# Minibinder substitutions against a BLUF domain-containing protein

Target, a BLUF domain-containing protein from Pseudomonadota: MSLHQIMYISSATGPVSATQCAAIAKDAEDRNRVDGVTGLLLFNSKRFLQVLEGPRDAVERIYQRVARDGRHNAIVKLRDMPIEAREFGEWGMAYDDPFQPASALKDKVAKLLDHAGPSTRAHFIGSAEMHRG

Starting design, a 94-residue minibinder: SKEEEKIRKVVEELFSKVKNTAESARKMLEFLEELVKKYLPERGSLSDKIPDLKDSDAEFYLKALKNTAIEIIIKNLEKAEEIIEEVRKFAGSL

Backbone model:
Amino acid sequence: MSLHQIMYISSATGPVSATQCAAIAKDAEDRNRVDGVTGLLLFNSKRFLQVLEGPRDAVERIYQRVARDGRHNAIVKLRDMPIEAREFGEWGMAYDDPFQPASALKDKVAKLLDHAGPSTRAHFIGSAEMHRG
Amino acid sequence: SKEEEKIRKVVEELFSKVKNTAESARKMLEFLEELVKKYLPERGSLSDKIPDLKDSDAEFYLKALKNTAIEIIIKNLEKAEEIIEEVRKFAGSL
């Protein structure tokens, strides 16, 4: 199987609430599952960091939709490469929830990264920590 | 001869695997080179190179780019280790 991975960082164009993040997660989970795409989307206050992995055509199609989304800009692709094995068992989203402790985001991200390699973990854990210390 | 054909097959398989691993490493370094040229300024700030990037976000993007560079370098070292191990296996089979 030809698996592909794209990673990008971007900036939100305006405020994104926890309710909006939940809606983003719900809409994306089913679509990505149908397309065989796994990964993680992190929203940390102002920034998005996402890994998408799966069949190349699906990953590219989803990335192009993401690139056209007006809810973010300043998009920089950090990875665009074939991979030999997935790092994620499903697609999920991690975001700051005001009804949870400040450490909850970092803990959630660490759990979702349980099978990810060191470089992917460094990207996501580092991003989750920078806003909350 | 039968021995000569065996040696030829093993050498051809080793060469193919080394070549594929080296090509993978080369493509990763090309990607890093393109990132550096496109986004890392020799002067000024990331905001000059990344459209719509606010100066207040530059630190996070710089950290992400640094992590990417380290990632690619480490992955290249891993590919070199793969090649060394394949050569050692070949030598041990002689």

The target site combines strand residues (Ile9 to Ser11, Asn44, Arg47, Val76 to Met81), loop residues (Ser45, Asn73 to Ile75) and a helical flank (Ser119, Ala122, His123, Ser127, Met130). The binder meets it mainly with its third helix, helped by its second helix and the loop between them.

All structures and outcomes here are computed predictions, assessed at the interface, and none is a measurement. Each trial makes substitutions in the reference, the best binder so far, which is initially the starting design.

## Trial 1: L35A, L53M, L65D

Binder Leu35 grazes target Lys77 and Leu78, Leu53 rests against target Ala74, and Leu65 brushes target Val76 and Leu78. The variant scores far below the reference and has no reliable docked position. Shrinking one leucine and charging another may undermine the binder's hydrophobic core, though the three effects cannot be separated.

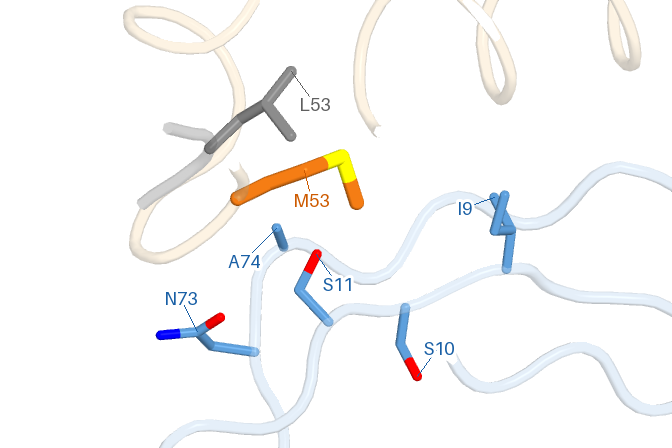
L53M overlaid on the reference pose near target Asn73 and Ala74, with the old side chain gray, the new one orange and target residues blue. Throughout, dashed lines are the polar contacts of just the one model drawn; a bond that most other predictions lack is treated as absent in the text.

## Trial 2: L53V, K63T, K75E

Binder Leu53 contacts target Ala74, Lys63 lies along target Met130, and Lys75 sits near the like charge of target Arg79. Predicted binding is much worse, and the placement becomes uncertain. Glutamate should relieve the repulsion, but any benefit may be outweighed by valine and threonine, which are shorter and branch close to the backbone.

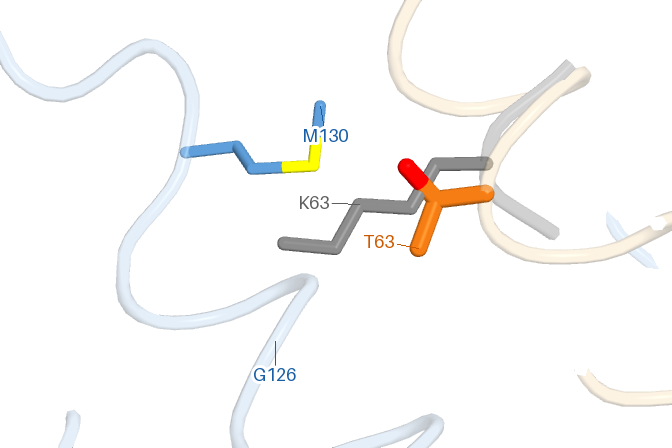
K63T beside target Gly126 and Met130.

## Trial 3: I50P, E71D, K79V

Binder Ile50 covers target Ala74 and Val76, while binder Lys79 has no lasting partner. Glu71 forms a salt bridge with target Arg79, hydrogen-bonds to His123 and touches Ser119. This combination is greatly inferior by the score, and no dependable complex emerges. Aspartate may be too short to reach those partners, or proline may distort the loop.

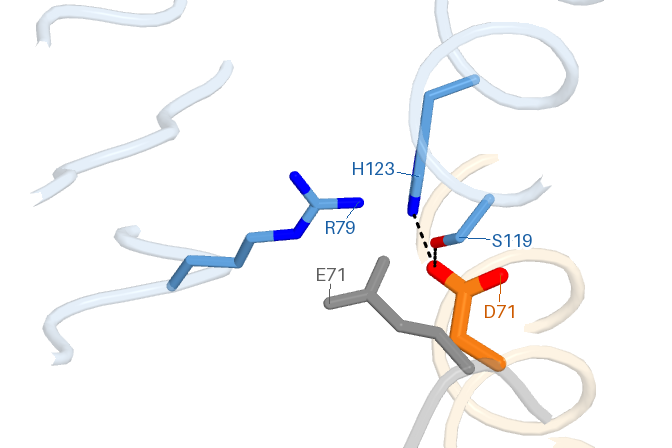
E71D with target Arg79, Ser119 and His123.

## Trial 4: D52Q

Binder Asp52, in the loop, leans against target Asn73. The substitution is predicted to be harmless but no help, so the reference is unchanged. Glutamine keeps the same contact, suggesting that it does not depend on a negative charge.

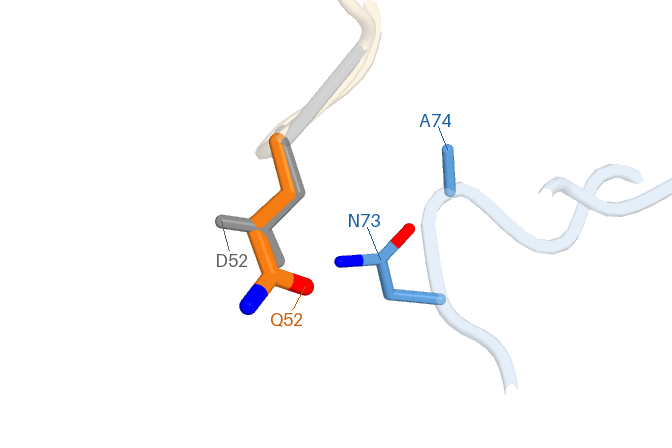
D52Q beside target Asn73 and Ala74.

## Trial 5: L35F, D57S, T68S

Binder Asp57 hydrogen-bonds to target Ser11 and pairs with Arg47. Leu35 lightly touches target Lys77 and Leu78, and Thr68 skims target Leu78 and His123. The variant is predicted to bind much more weakly, with no trustworthy pose. Serine cannot replace the salt bridge, which is a plausible cause, although the bulkier Phe35 could also crowd the binder's fold.

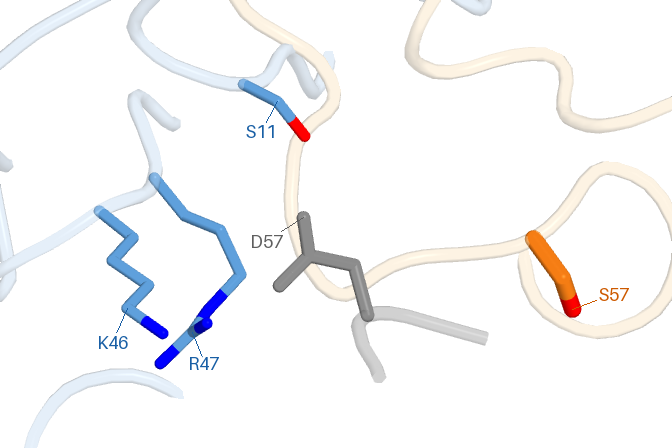
D57S overlaid on the reference pose, with target Ser11, Lys46 and Arg47.

## Trial 6: V18I, N20I, S93E

Binder Val18 and Asn20 lie in a loop and Ser93 in the fourth helix, none in regular contact with the target. The variant is superior by the score and becomes the reference, carrying all three substitutions forward.

The new residues also stay off the target, yet the interface changes. Binder Leu29 now meets target Val76, and binder Arg43 hydrogen-bonds to the backbone of target Lys77 and Leu78. Binder Phe31 leaves target Leu78 and Arg79, and binder Tyr39 leaves Val76. The effect is probably indirect, through the binder's conformation, and no single substitution can be credited.

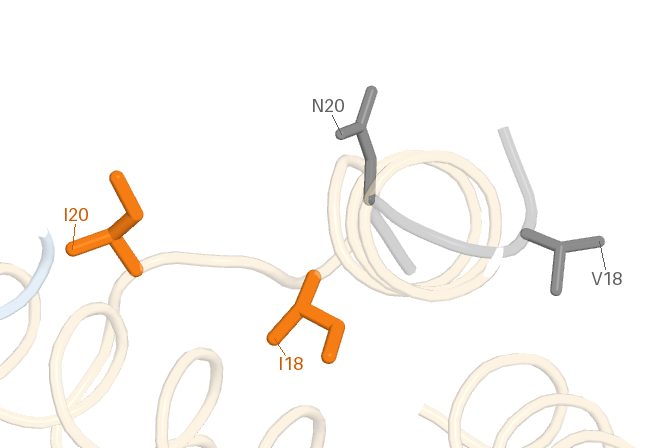
V18I and N20I, with the old binder overlaid on the new pose and no target residue close enough to draw.

## Trial 7: R43Y, K54W, E71L

Besides its backbone hydrogen bonds, binder Arg43 lies against target Arg79 and Asp80. Lys54 has no consistent partner, and Glu71 bonds with target Arg79, Ser119 and His123. The set is predicted to be very harmful and leaves the docking unresolved. Leucine can make none of the glutamate's polar bonds, a likely cost, but the two new aromatics may contribute.

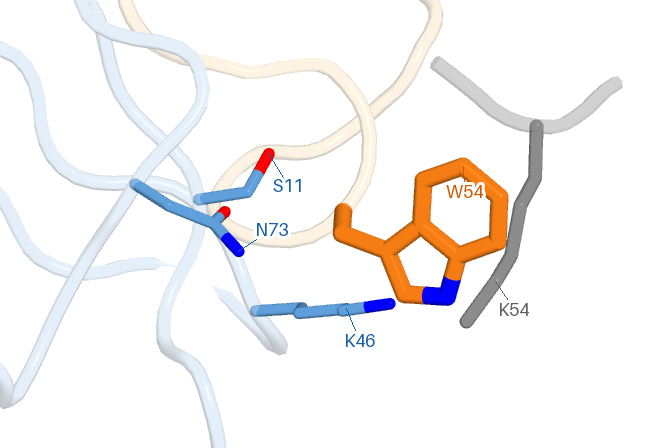
K54W overlaid on the reference pose, near target Ser11, Lys46 and Asn73.

## Trial 8: E59L

Binder Glu59 rests against target Met130. With leucine here the design is predicted to bind more tightly, and it becomes the reference. Leu59 keeps the contact, and a nonpolar side chain probably suits methionine better than a carboxylate does. The gain comes despite the loss of a hydrogen bond from binder Ser47 to the target Ile75 backbone and of contact between binder Lys63 and target Gly126.

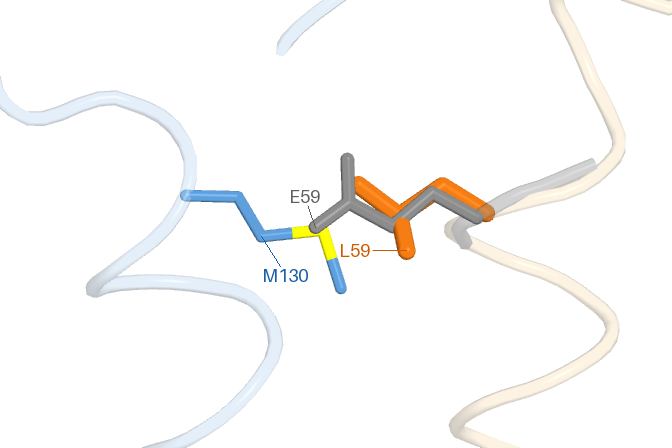
E59L against target Met130.

## Trial 9: L59F, N67E, E71R

Binder Leu59 contacts target Met130, Asn67 contacts target His123, and Glu71 bridges to target Arg79 while bonding to His123. The result scores well below the reference, and its binding mode is undetermined. Arginine at 71 would face another arginine, so repulsion is a reasonable suspect. The other two substitutions cannot be judged separately.

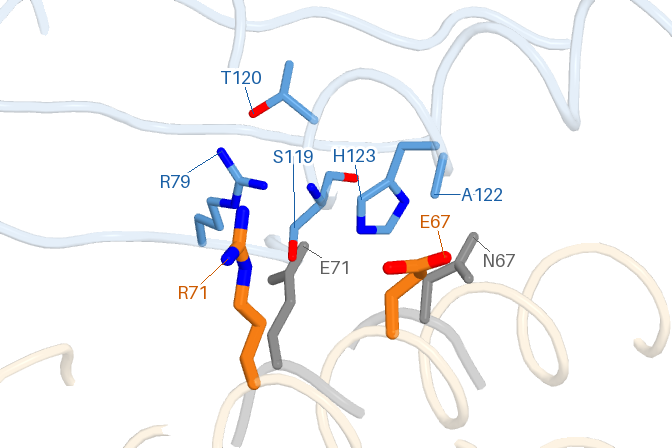
E71R and N67E overlaid on the reference pose, with target Arg79, Ser119, Ala122 and His123.

## Trial 10: F60R

Binder Phe60 sits among target Ser45, Arg47 and Met130. This single substitution is predicted to weaken binding severely, and the model cannot place the binder with confidence. It likely puts a positive charge beside target Arg47, in a spot that suits an uncharged side chain.

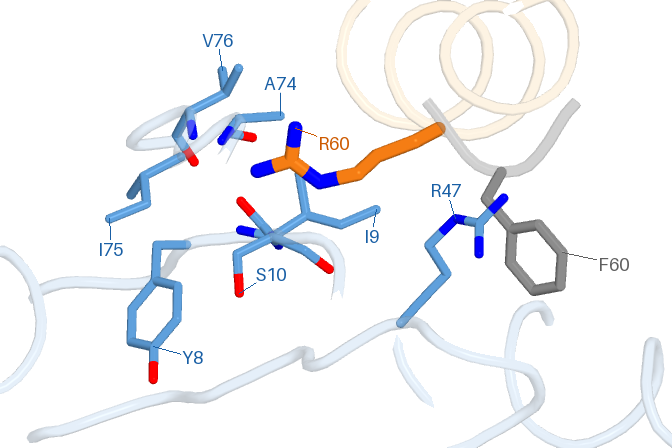
F60R overlaid on the reference pose, with target residues including Ile9, Ser10 and Arg47.

## Trial 11: L53I, Y61H, T68V

Binder Tyr61 contacts target Ile9, Ser10, Ala74 and Val76, and hydrogen-bonds to the Ser11 side chain and the backbones of Ser11 and Ala74. Leu53 now only grazes target Ala74, and Thr68 skims target Leu78 and His123. The variant is far inferior by the score.

The binder shifts position. His61 retains target Ile9, Val76 and the Ala74 bond but loses Ser10 and Ser11. Ile53 still grazes Ala74, and Val68 settles against Leu78. Binder Arg43, Leu46 and Asp57 lose packing with target Asp80, Val76 and Arg47, respectively. Histidine's shorter reach may explain much of the decline.

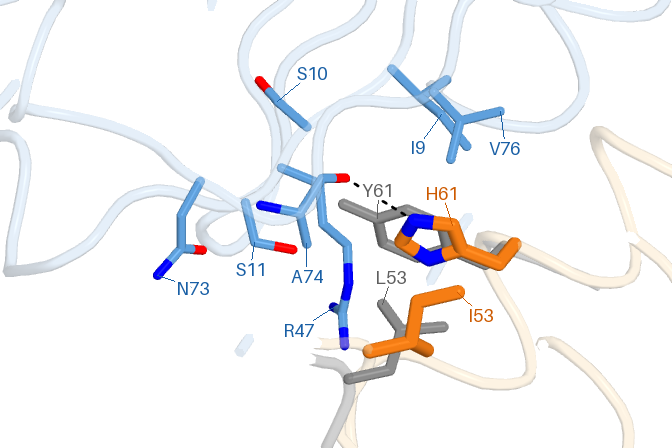
Y61H and L53I with target Ile9, Ser10, Ser11, Ala74 and Val76.

## Trial 12: R8M, Y61Q, N67L

Binder Arg8 brushes target Ala122, Tyr61 spans target Ile9 to Ser11, Ala74 and Val76, and Asn67 meets target His123. The design is predicted to bind much worse.

Like histidine, Gln61 keeps target Ile9, Val76 and the Ala74 bond while losing Ser10 and Ser11. Met8 is off the target, and Leu67 adds target Ala122. Binder Leu46 moves from target Val76 to Leu78, and binder Asp48 gains a salt bridge with target Lys77. Binder Arg43 loses target Asp80 and its Lys77 bond. The repeated loss at Ser11 points to the tyrosine, though neither trial isolates it.

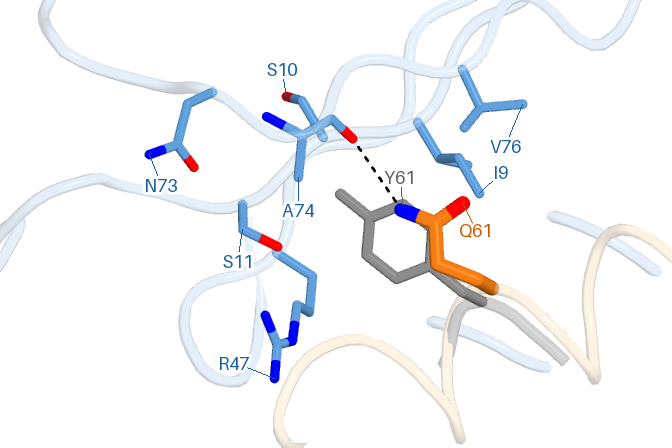
Y61Q with target Ile9, Ser10, Ser11, Ala74 and Val76.

## Trial 13: F60L

Binder Phe60 touches target Ser45, Arg47 and Met130. The leucine variant scores about level with the reference and is not adopted. Leu60 keeps Arg47 and Met130 and trades Ser45 for Ser127, so an aromatic ring appears unnecessary here.

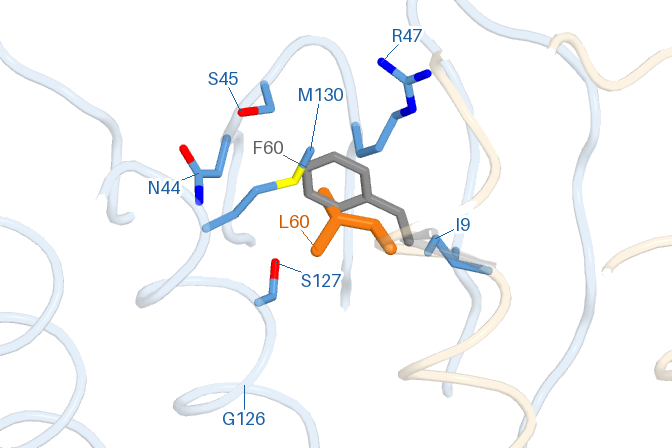
F60L among target Ser45, Arg47, Ser127 and Met130.

## Trial 14: L46E, A64I, L65F

Binder Leu46 covers target Val76, and its backbone hydrogen-bonds to that of target Lys77. Ala64 fits against target Ile9 and Leu78, while Leu65 grazes target Val76 and Leu78. Together the substitutions are predicted to be highly harmful, and no credible arrangement is found. Added bulk may push the helix off the strands, and glutamate is a poor match for valine.

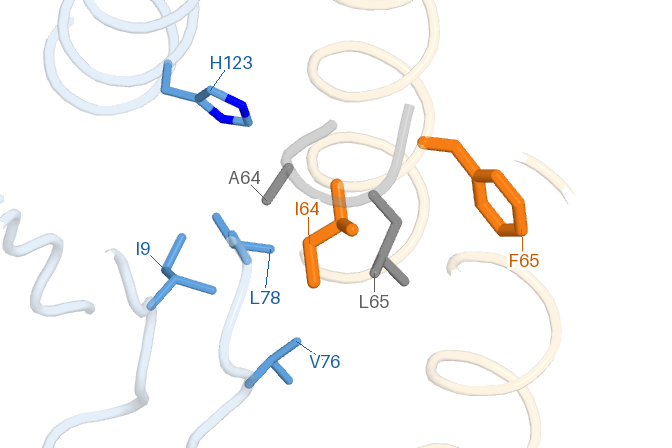
A64I and L65F with target Ile9, Val76, Leu78 and His123.

## Trial 15: E71K

Binder Glu71 pairs with target Arg79, hydrogen-bonds to His123 and touches Ser119. Lysine scores far below it and leaves the binder's position in doubt. Charge reversal probably turns attraction to Arg79 into repulsion. This isolated change supports the suspicion that losing Glu71 also hurt the aspartate, leucine and arginine variants.

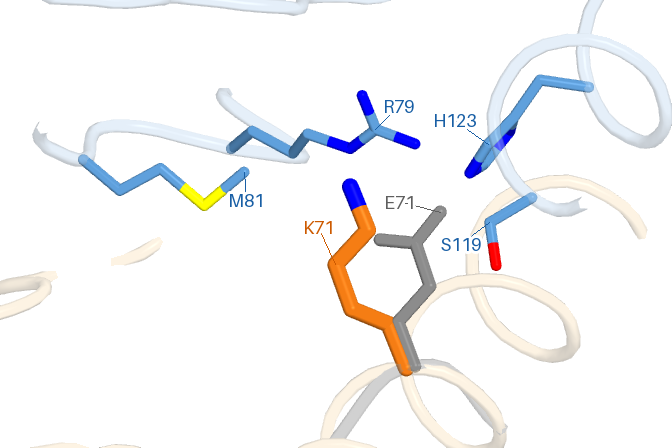
E71K overlaid on the reference pose, with target Arg79, Met81, Ser119 and His123.

## Trial 16: R43N, F60H, T68K

Binder Arg43 bonds to the backbone of target Lys77 and Leu78, Phe60 contacts target Ser45, Arg47 and Met130, and Thr68 skims target Leu78 and His123. Predicted binding is essentially unchanged, and the reference stands.

Asn43 only brushes target Leu78 to Met81, while His60 retains target Arg47 and Met130. Lys68 lies against target Leu78 and bonds to its backbone, though close to the like charge of Arg79. Binder Leu46 moves from target Val76 to Leu78, and binder Asp57 loses packing with target Arg47. The new Lys68 bond may offset those lost at 43.

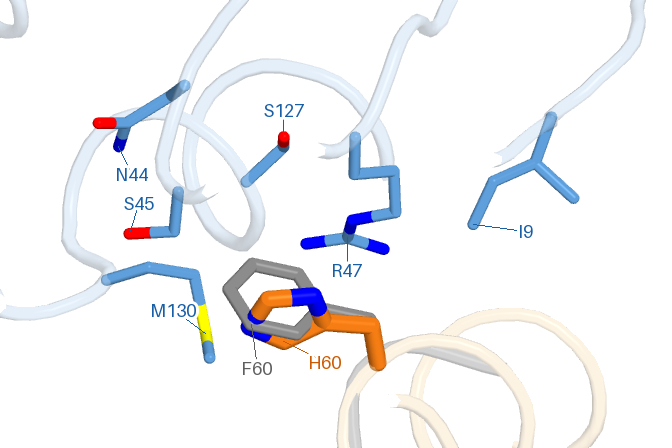
F60H among target Ser45, Arg47, Ser127 and Met130.

## Trial 17: K75R

Binder Lys75 makes only glancing contact with target Met81. The arginine variant is predicted to bind far more weakly and has no well-defined pose. So slight a contact does not explain so large an effect from a change that preserves charge.

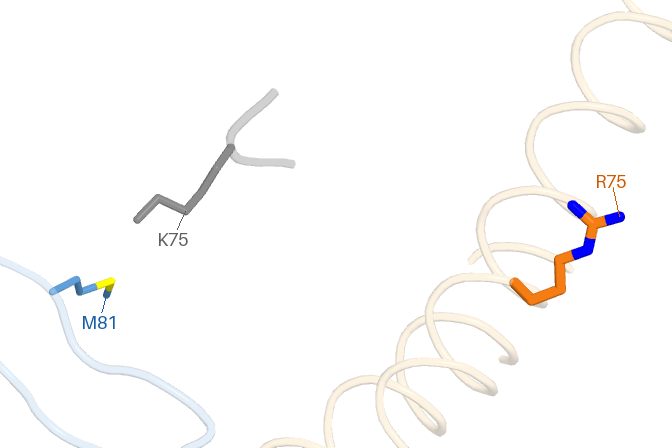
K75R overlaid on the reference pose, near target Met81.

## Trial 18: L46Q

Binder Leu46 lies over target Val76 and shares a backbone hydrogen bond with target Lys77. Glutamine is greatly inferior by the score, with no convincing placement. It could in principle keep the backbone bond, so the likely problem is the loss of a hydrophobic side chain, consistent with the L46E combination.

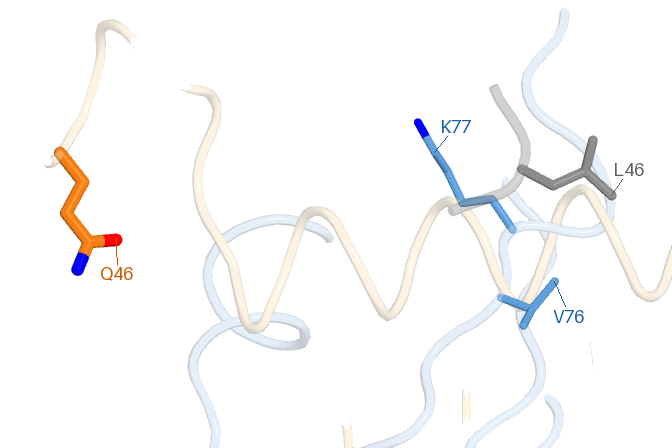
L46Q overlaid on the reference pose, with target Val76 and Lys77.

## Final design

The best design comes from trial 8 and carries V18I, N20I, E59L and S93E. It is predicted to bind much better than the starting design, with a confidently modelled interface.

Final sequence: SKEEEKIRKVVEELFSKIKITAESARKMLEFLEELVKKYLPERGSLSDKIPDLKDSDALFYLKALKNTAIEIIIKNLEKAEEIIEEVRKFAGEL

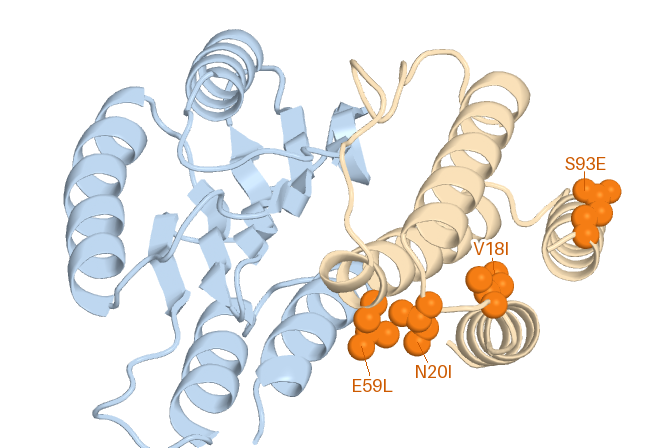
The whole final complex, with the target pale blue, the binder pale orange and side chains that differ from the start as orange spheres.

## What the target wants from a binder

The predictions favor nonpolar cover for the target's hydrophobic patches: binder Leu46 and Leu29 at Val76, small Ala64 at Ile9 and Leu78, and Leu59 at Met130. Binder position 60, between target Arg47 and Met130, accepts phenylalanine or leucine, and histidine in one combination.

The favored polar anchors are binder Glu71 at target Arg79 and His123, Asp57 at target Arg47, and Tyr61 reaching target Ser11 and Ala74. The evidence for Asp57, Tyr61 and Ala64 comes only from combined substitutions. Hydrogen bonds to the backbone of target Lys77 and Leu78 also feature, though binder Arg43 appears replaceable in some settings.

The predictions argue against positive charge at binder positions 60 and 71, polar side chains at 46, shorter replacements for Tyr61 and, for unclear reasons, arginine at 75. Position 52 tolerates glutamine, and residues away from the target can still improve the modelled interface.